The binder covers a mostly helical surface of a DUF4180 domain-containing protein from an uncultured Porphyromonas species. Acidic side chains lie along one part of this surface, beside a nonpolar patch formed by helix, strand and loop residues.

Target sequence: MKVQTHQVGGRLLAEILSDQVILGTVEDALDLIGNMSYQGFDGVMVYEHNVPPEFFVLRNRLAGEILQKFAQYALSLTLIGDFGPYASPSLRDFIRESNARGQIRFVSTLEEALR

Starting nanobody (VHH) sequence: EVQLQASGGGLVQAGGSLRLSCAASGRTFSSYTMAWFRQAPGKEREFVTAISWNGGSTSYTDSVKGRFTISRDNAKNTVYLEMNSLKPEDTAVYYCATKPSRSPFVTPLEEFYNYWGQGTQVTVSS

Predicted structure:
């Protein structure tokens, strides 16, 4: 596992480079949040394969709980990937609302994540 | 339920070394993150170091980097803290703590740790 640091507009962002699921549970999210906040990061970028498919289920109980923790600790989260395979009206609306708020973003490329 | 027993503390001169042990009993140790915290008299408890479930990731507070080394032996359900080049400011009660996690990221935030040992006293004289 490798962490690439990016500095964008006065913000320090961590890109997680791993082939593992990193955000599989709320406990996993708390480990990441605690680790990144302690190092002074303002945000974290993970890839689609770093979350389990359950993250994208309509009820989004897992996603909602994880995102609440990121908000509680004032740490942004960006997921990078192709979210088309999970498409449902509910997920599409969730992504649109989340992207509009900006703390939790779903983007297709690292270039978009760094904007 | 997990129970933790910290040991290995004592009195040592500045520049000396100590090795702390934290033995875990109860359920499987190999799915747990292990950490050491310390509390000096009159101060709040602070993070020292942590190690992931398989030993693949470690984290250290800045004041101990290069002097302290955390390791684990999952066959013995034990985590170790090798403390070298000890300073008077390292004087504290050292607590081991654990939480269930297979994450490669270890958290320094004490409120996320579920189980705590009773602590072992380390005193470093000048």
């Amino acid at each position: 596992m490798k962490v690439q640091t990016h500095q964008v507009g006065g913000r320090l962002l961590a890109e997680i480079l791993s082939d593992q699921v990193i955000l599989g549970t709320v406990e996993d999210a708390l480990d990441l949040i605690g680790n990144m906040s302690y190092q002074g990061f303002d945000g974290v970028m993970v890839y689609e394969h770093n979350v389990p498919p359950e993250f994208f289920v309509l009820r989004n109980r897992l996603a909602g709980e994880i995102l609440q923790k990121f908000a509680q600790y004032a740490l942004s989260l960006t997921l990078i990937g192709d979210f088309g395979p999970y498409a449902s009206p509910s997920l599409r609306d969730f992504i649109r609302e989340s992207n509009a708020r900006g703390q939790i973003r779903f983007v297709s490329t690292l270039e978009e994540a760094l904007r | 339920e997990v129970q933790l027993q910290a040991s290995g503390g004592g009195l040592v001169q500045a520049g000396g070394s100590l090795r702390l042990s934290c033995a875990a009993s109860g359920r499987t140790f190999s799915s747990y993150t292990m950490a050491w915290f310390r509390q000096a008299p009159g101060k709040e408890r602070e993070f020292v170091t942590a190690i992931s479930w398989n030993g693949g990731s470690t984290s250290y507070t800045d004041s101990v980097k290069g002097r302290f080394t955390i390791s684990r032996d999952n066959a013995k359900n034990t985590v170790y803290l090798e403390m070298n080049s000890l300073k008077p400011e390292d004087t504290a009660v050292y607590y081991c703590a654990t939480k269930p996690s297979r994450s490669p990221f270890v958290t320094p935030l004490e409120e996320f740790y579920n189980y705590w040992g009773q602590g072992t006293q380390v005193t470093v004289s000048s």

All structures and all gains or losses in binding described here are computed, and none has been checked by experiment. Residues are numbered sequentially along each chain, not by an antibody scheme.

The starting nanobody uses its CDR3 loop to reach both the target's acidic E27 and D31 and the nonpolar patch around target L32. Each candidate mutates the incumbent, the best design so far, which is initially the starting sequence.

## Candidate 1: S57D/S103M

Binder S57, in CDR2, only grazes target M1, while S103, in CDR3, rests against target D31. With S57D/S103M, the nanobody is predicted to bind far more weakly, and the incumbent stays. No reliable pose emerges, so contacts cannot explain the loss. Methionine may be too long for the space beside target D31, though the new aspartate could also contribute.

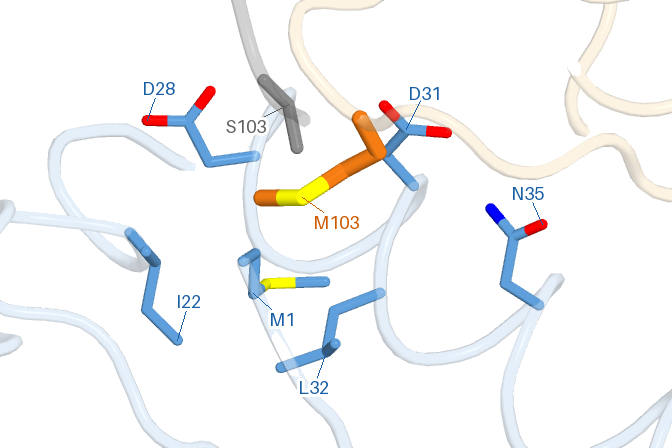
S103M is shown near target M1, D28, D31 and N35, with the old side chain gray, the new one orange and target residues blue. Here and below, any dashes link polar atoms that lie close in one sampled model; a bond that most other predictions lack is treated as absent in the text.

## Candidate 2: F105H/E111A

Binder F105 nestles among target M1, V3, I16, I22, D31, L32, N35 and M36, whereas E111 just brushes target Y73. F105H/E111A is expected to hurt severely and is dropped. The complex cannot be modelled with confidence. Putting a smaller, polar ring in largely hydrophobic surroundings seems the likelier cause, but the two mutations are not separated.

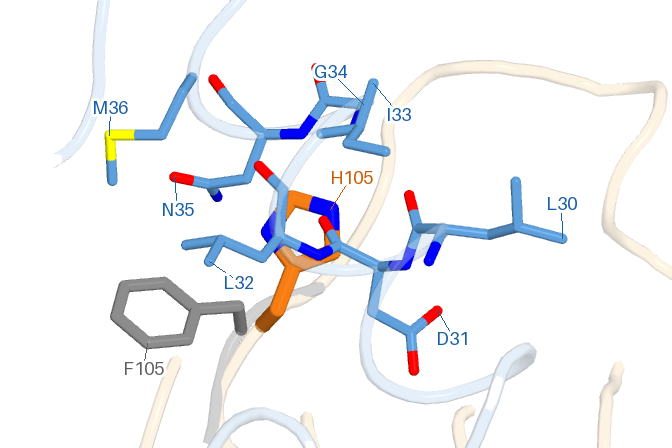
F105H is overlaid on the incumbent's pose, near target D31, L32, N35 and M36.

## Candidate 3: S101K/S103K/F105W

Lysines replace two binder serines at target D31, where S101 makes a hydrogen bond and S103 lies alongside. Tryptophan replaces F105 in the nonpolar patch. The result is expected to be a much weaker binder and is not kept. Its placement is uncertain. Although lysine complements aspartate in charge, the long side chains may not fit where serines do, and the larger ring may add to the crowding.

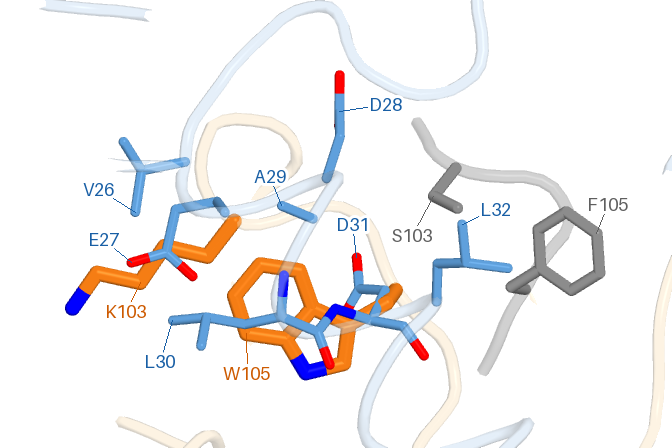
F105W and S103K are overlaid on the incumbent's pose, beside target V26 through L32.

## Candidate 4: S101R/F105M/T107S

These mutations alter the binder's S101 hydrogen bond to target D31, its F105 ring in the nonpolar patch, and T107, which sits against target D31 and G34. Predicted binding falls sharply, leaving the incumbent in place. Without a dependable structure, the reasons are conjecture: methionine lacks the flat aromatic face, serine gives up threonine's methyl group, and arginine needs much more room than serine.

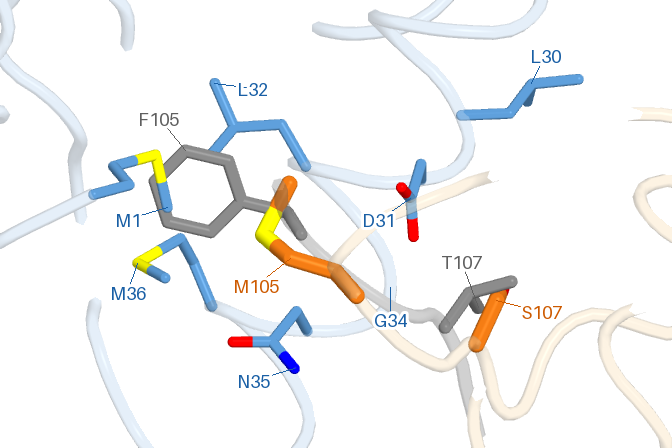
F105M and T107S appear with target M1, D31, L32, G34, N35 and M36.

## Candidate 5: F105I/P108L/L109Y

In the incumbent, F105 occupies the nonpolar patch, P108 leans on target Y38, and L109 covers target G34. The triple mutant is predicted to bind far more weakly and is set aside. It has no trustworthy pose. All three replacements offer ample nonpolar surface, which suggests that shape matters as well as hydrophobicity. Branched isoleucine, for example, may not reach where the phenyl ring does.

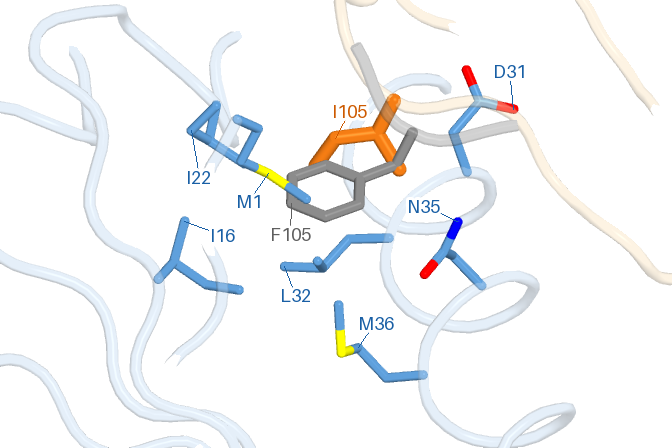
F105I is shown among target M1, I16, I22, D31, L32, N35 and M36.

## Candidate 6: S103L/P108V

Aliphatic residues replace binder S103, next to target D31, and P108, against target Y38. The pair is expected to hurt greatly, so the incumbent stands. No convincing pose is found, even with binder F105 intact. Leucine may crowd a carboxylate to which it cannot hydrogen-bond, and valine removes a proline ring that both restrains the loop and suits an aromatic neighbor.

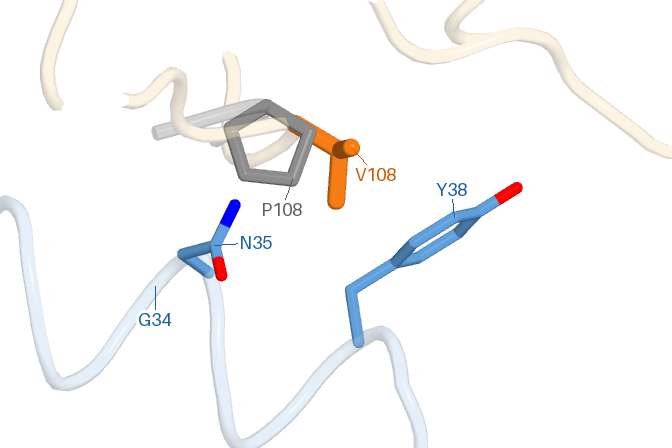
P108V is shown beside target G34, N35 and Y38.

## Candidate 7: L109G/F112Y

Binder L109 and F112 both meet target G34, and F112 also contacts target L30 and Y73. L109G/F112Y is expected to make a much weaker binder and is discarded. Its contacts cannot be assigned reliably. Target G34 has no side chain and leaves a flat spot on the helix. Removing the leucine may uncover that spot, while tyrosine's hydroxyl may be hard to accommodate nearby.

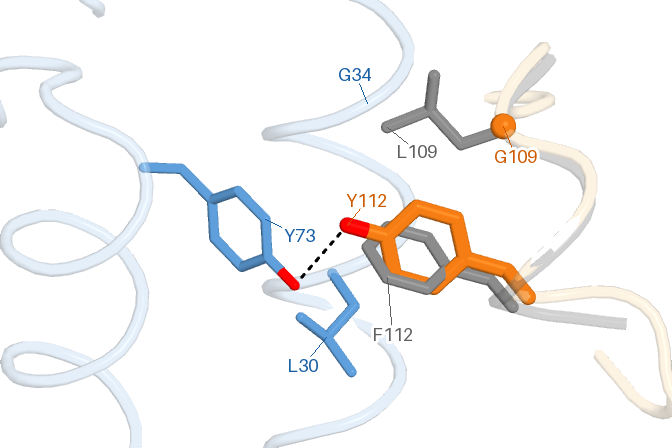
F112Y and L109G appear with target L30, G34 and Y73.

## Candidate 8: S57Y/S103Y/F105Y

Tyrosine goes into three binder positions: S57 at the fringe near target M1, S103 against target D31, and F105 in the nonpolar patch. This candidate is predicted to bind far more weakly and is not adopted. The pose is unresolved. Burying a hydroxyl at binder position 105 could be costly, as could fitting large rings in place of small serines.

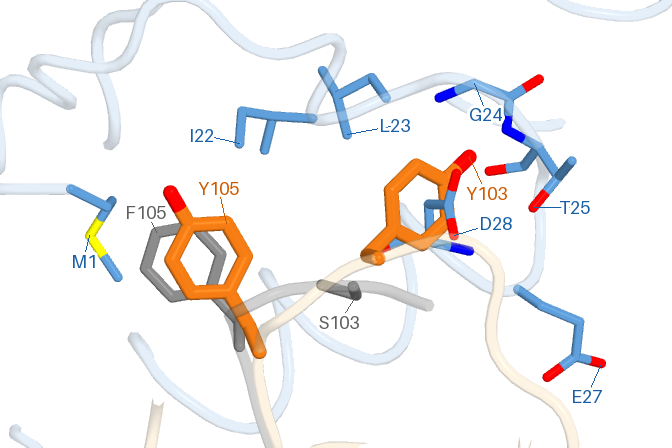
F105Y and S103Y are overlaid on the incumbent's pose, near target M1, I22, E27 and D28.

## Candidate 9: S101N/F112G

Binder S101 hydrogen-bonds to target D31, and F112 lies across target L30, G34 and Y73. S101N/F112G is expected to be a weaker binder, and the incumbent remains.

In the model, binder N101 only skims target D31, and G112 has no lasting contact. Elsewhere, binder K99 loses its salt bridge to target E27, P104 leaves target I22, and F105 leaves target V3. New contacts form from binder F47, L109 and E111 to target Y38, Y73 and L30, respectively. The nanobody seems to shift on the helix, gaining contacts that do not make up for those lost.

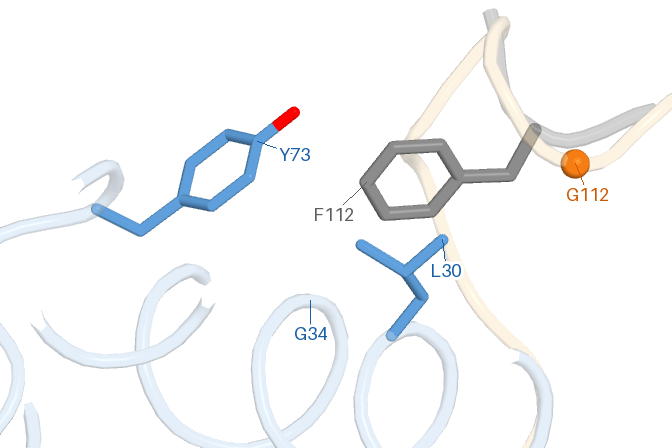
F112G is shown facing target L30, G34 and Y73.

## Candidate 10: S57G/S101G/F105W

Glycines replace binder S57, in marginal contact with target M1, and S101, the hydrogen-bond partner of target D31. F105, in the nonpolar patch, again becomes tryptophan. The combination is expected to hurt badly and is dropped. No pose is well supported. Both tryptophan candidates fare poorly, consistent with an oversized ring, but both also remove binder S101, so that loss is an equally possible cause.

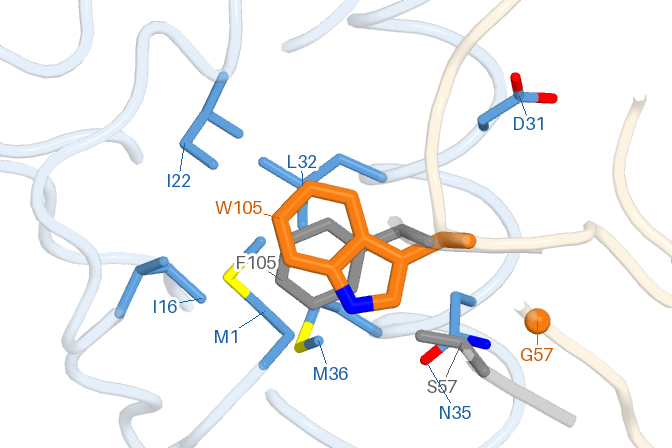
F105W and S57G appear with target M1, I16, I22, L32 and M36.

## Candidate 11: S57A/P104G/L109M

Binder S57 lightly touches target M1, P104 rests on target M1 and I22, and L109 covers target G34. S57A/P104G/L109M is predicted to bind more tightly and becomes the incumbent, carrying all three mutations forward.

Binder A57 makes no consistent contact, G104 only grazes target M1, and M109 still covers target G34. The gains appear at unchanged residues: binder R102 forms a backbone hydrogen bond to target D28, while S103 settles against target D28 and hydrogen-bonds to target D31. Exchanging rigid proline for flexible glycine plausibly lets the adjacent loop approach these acids, although no mutation can be credited alone.

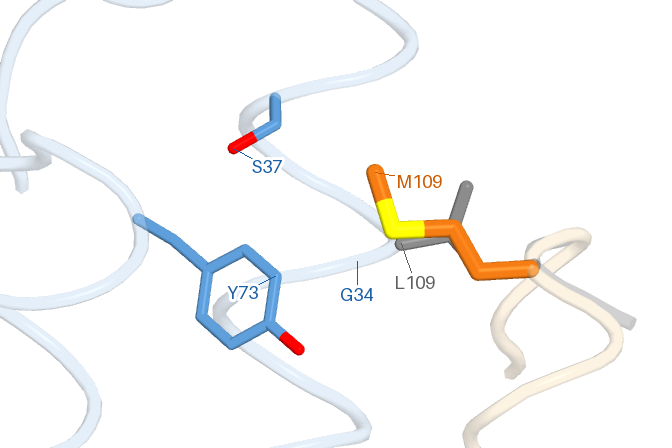
L109M is shown beside target G34, S37 and Y73.

## Candidate 12: A57S/N114S

Neither A57 nor the CDR3 residue N114 touches the target consistently in the new incumbent. A57S/N114S, which restores the original serine in CDR2, is expected to be a stronger binder and takes over as incumbent. Binder S57 still has no stable contact, and S114 just reaches target E27. So light a touch does not explain the gain, and an indirect effect on loop shape is possible.

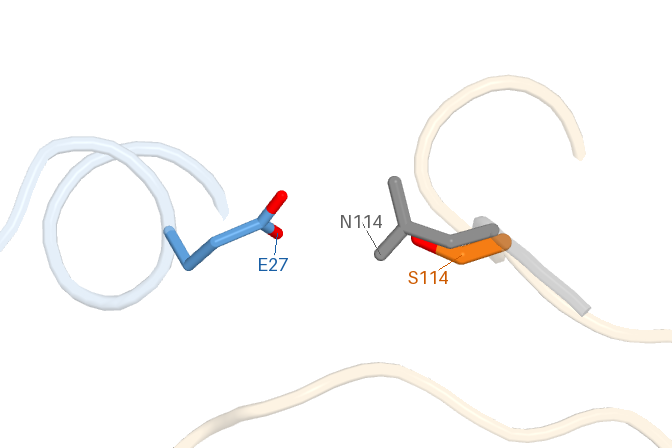
N114S is shown near target E27.

## Candidate 13: K99R/G104T/M109L

Binder K99 forms salt bridges with target E27 and D31 and hydrogen-bonds to the backbone of that glutamate. G104 brushes target M1, and M109 lies over target G34. With K99R/G104T/M109L, binding is predicted to be far weaker, so the incumbent holds.

No reliable complex is available to inspect. Leucine at binder position 109 is accommodated in the starting design, which points suspicion at the other mutations. Arginine keeps the charge but changes its geometry, and branched threonine may restrict the backbone at binder position 104.

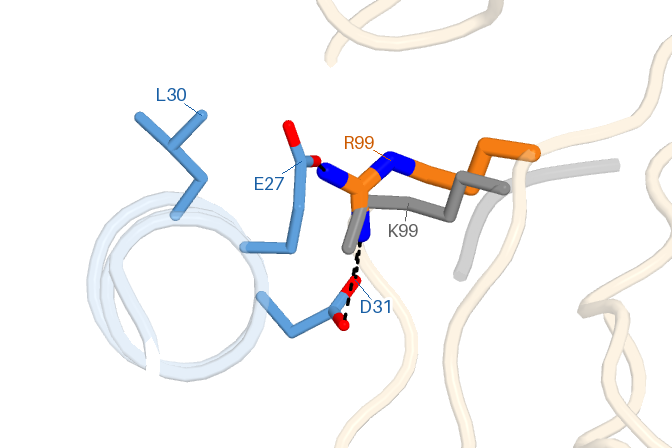
K99R appears with target E27, L30 and D31.

## Candidate 14: P100D/F105L

The incumbent's P100 sits against target E27, and its F105 fills the patch around target V3, I16, L32 and M36. P100D/F105L is expected to be a much weaker binder and is not retained. Its binding geometry is uncertain. Aspartate would bring a negative charge close to target E27 and remove proline's rigidity, while leucine may fill the patch less completely than phenylalanine.

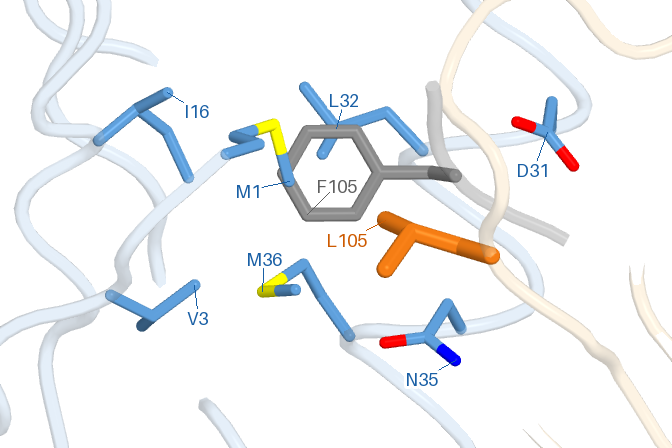
F105L is shown among target M1, V3, I16, L32 and M36.

## Candidate 15: T107D/F112L

Binder T107 contacts target D31 and G34, and F112 spans target L30, G34 and Y73. T107D/F112L is expected to hurt severely, leaving the incumbent unchanged. The nanobody cannot be placed confidently. Repulsion between the new aspartate and target D31 is a plausible cause. Candidate 9 loses the whole F112 side chain with a milder predicted penalty, though in a different background, so the missing ring may be only part of the story.

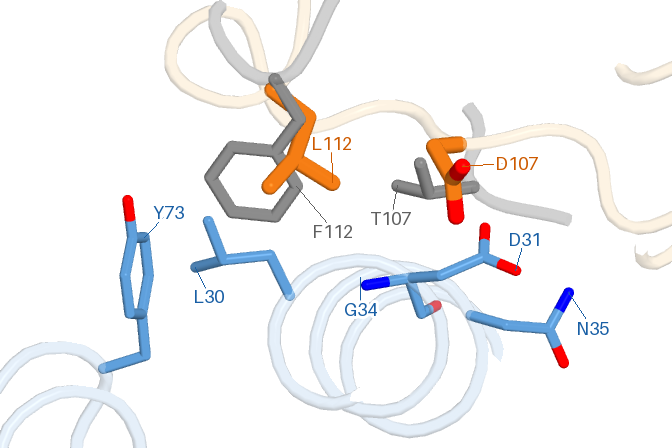
F112L and T107D appear with target L30, D31, G34, N35 and Y73.

## The resulting design

The best design overall is candidate 12, which differs from the start by P104G/L109M/N114S. It is predicted to bind more tightly than the starting nanobody, and its interface is modelled with moderate confidence.

Final sequence: EVQLQASGGGLVQAGGSLRLSCAASGRTFSSYTMAWFRQAPGKEREFVTAISWNGGSTSYTDSVKGRFTISRDNAKNTVYLEMNSLKPEDTAVYYCATKPSRSGFVTPMEEFYSYWGQGTQVTVSS

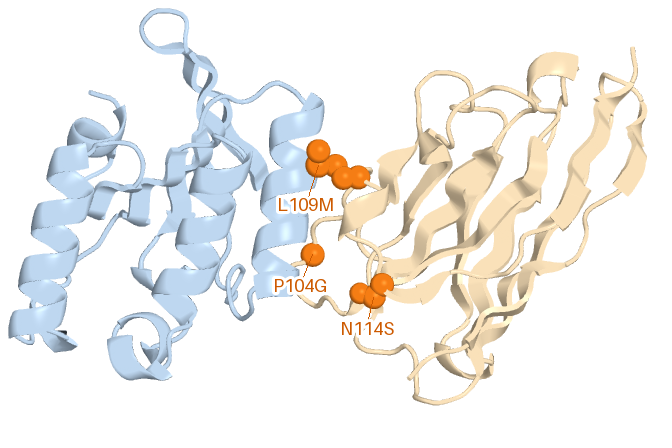
The whole final complex is shown with the target pale blue, the binder pale orange and the side chains that differ from the start as orange spheres.

## What this target wants

The predictions favor phenylalanine at binder position 105, seated in the target's nonpolar patch. Every candidate with histidine, tryptophan, methionine, isoleucine, tyrosine or leucine there is predicted to bind far more weakly. Mutations always come in combination, however, so this and the other preferences are inferences.

Along the helix, the favored binder has T107 against target D31 and G34, P108 on target Y38, methionine or leucine at 109 over target G34, and F112 across target L30, G34 and Y73. Binder V106 adds a backbone hydrogen bond to target N35.

At target E27, D28 and D31, the predictions favor binder K99 for salt bridges, P100 beside it, and small hydrogen-bonding serines at 101 and 103. Glycine at binder position 104 may help S103 and the R102 backbone engage these acids. The serines at binder positions 57 and 114 belong to the best design but have no clear contact role.

The changes to avoid in the binder, by these predictions, are bulky residues at 101 and 103, even positively charged ones, acidic residues at 100 and 107, and glycine in place of the nonpolar side chains at 109 and 112.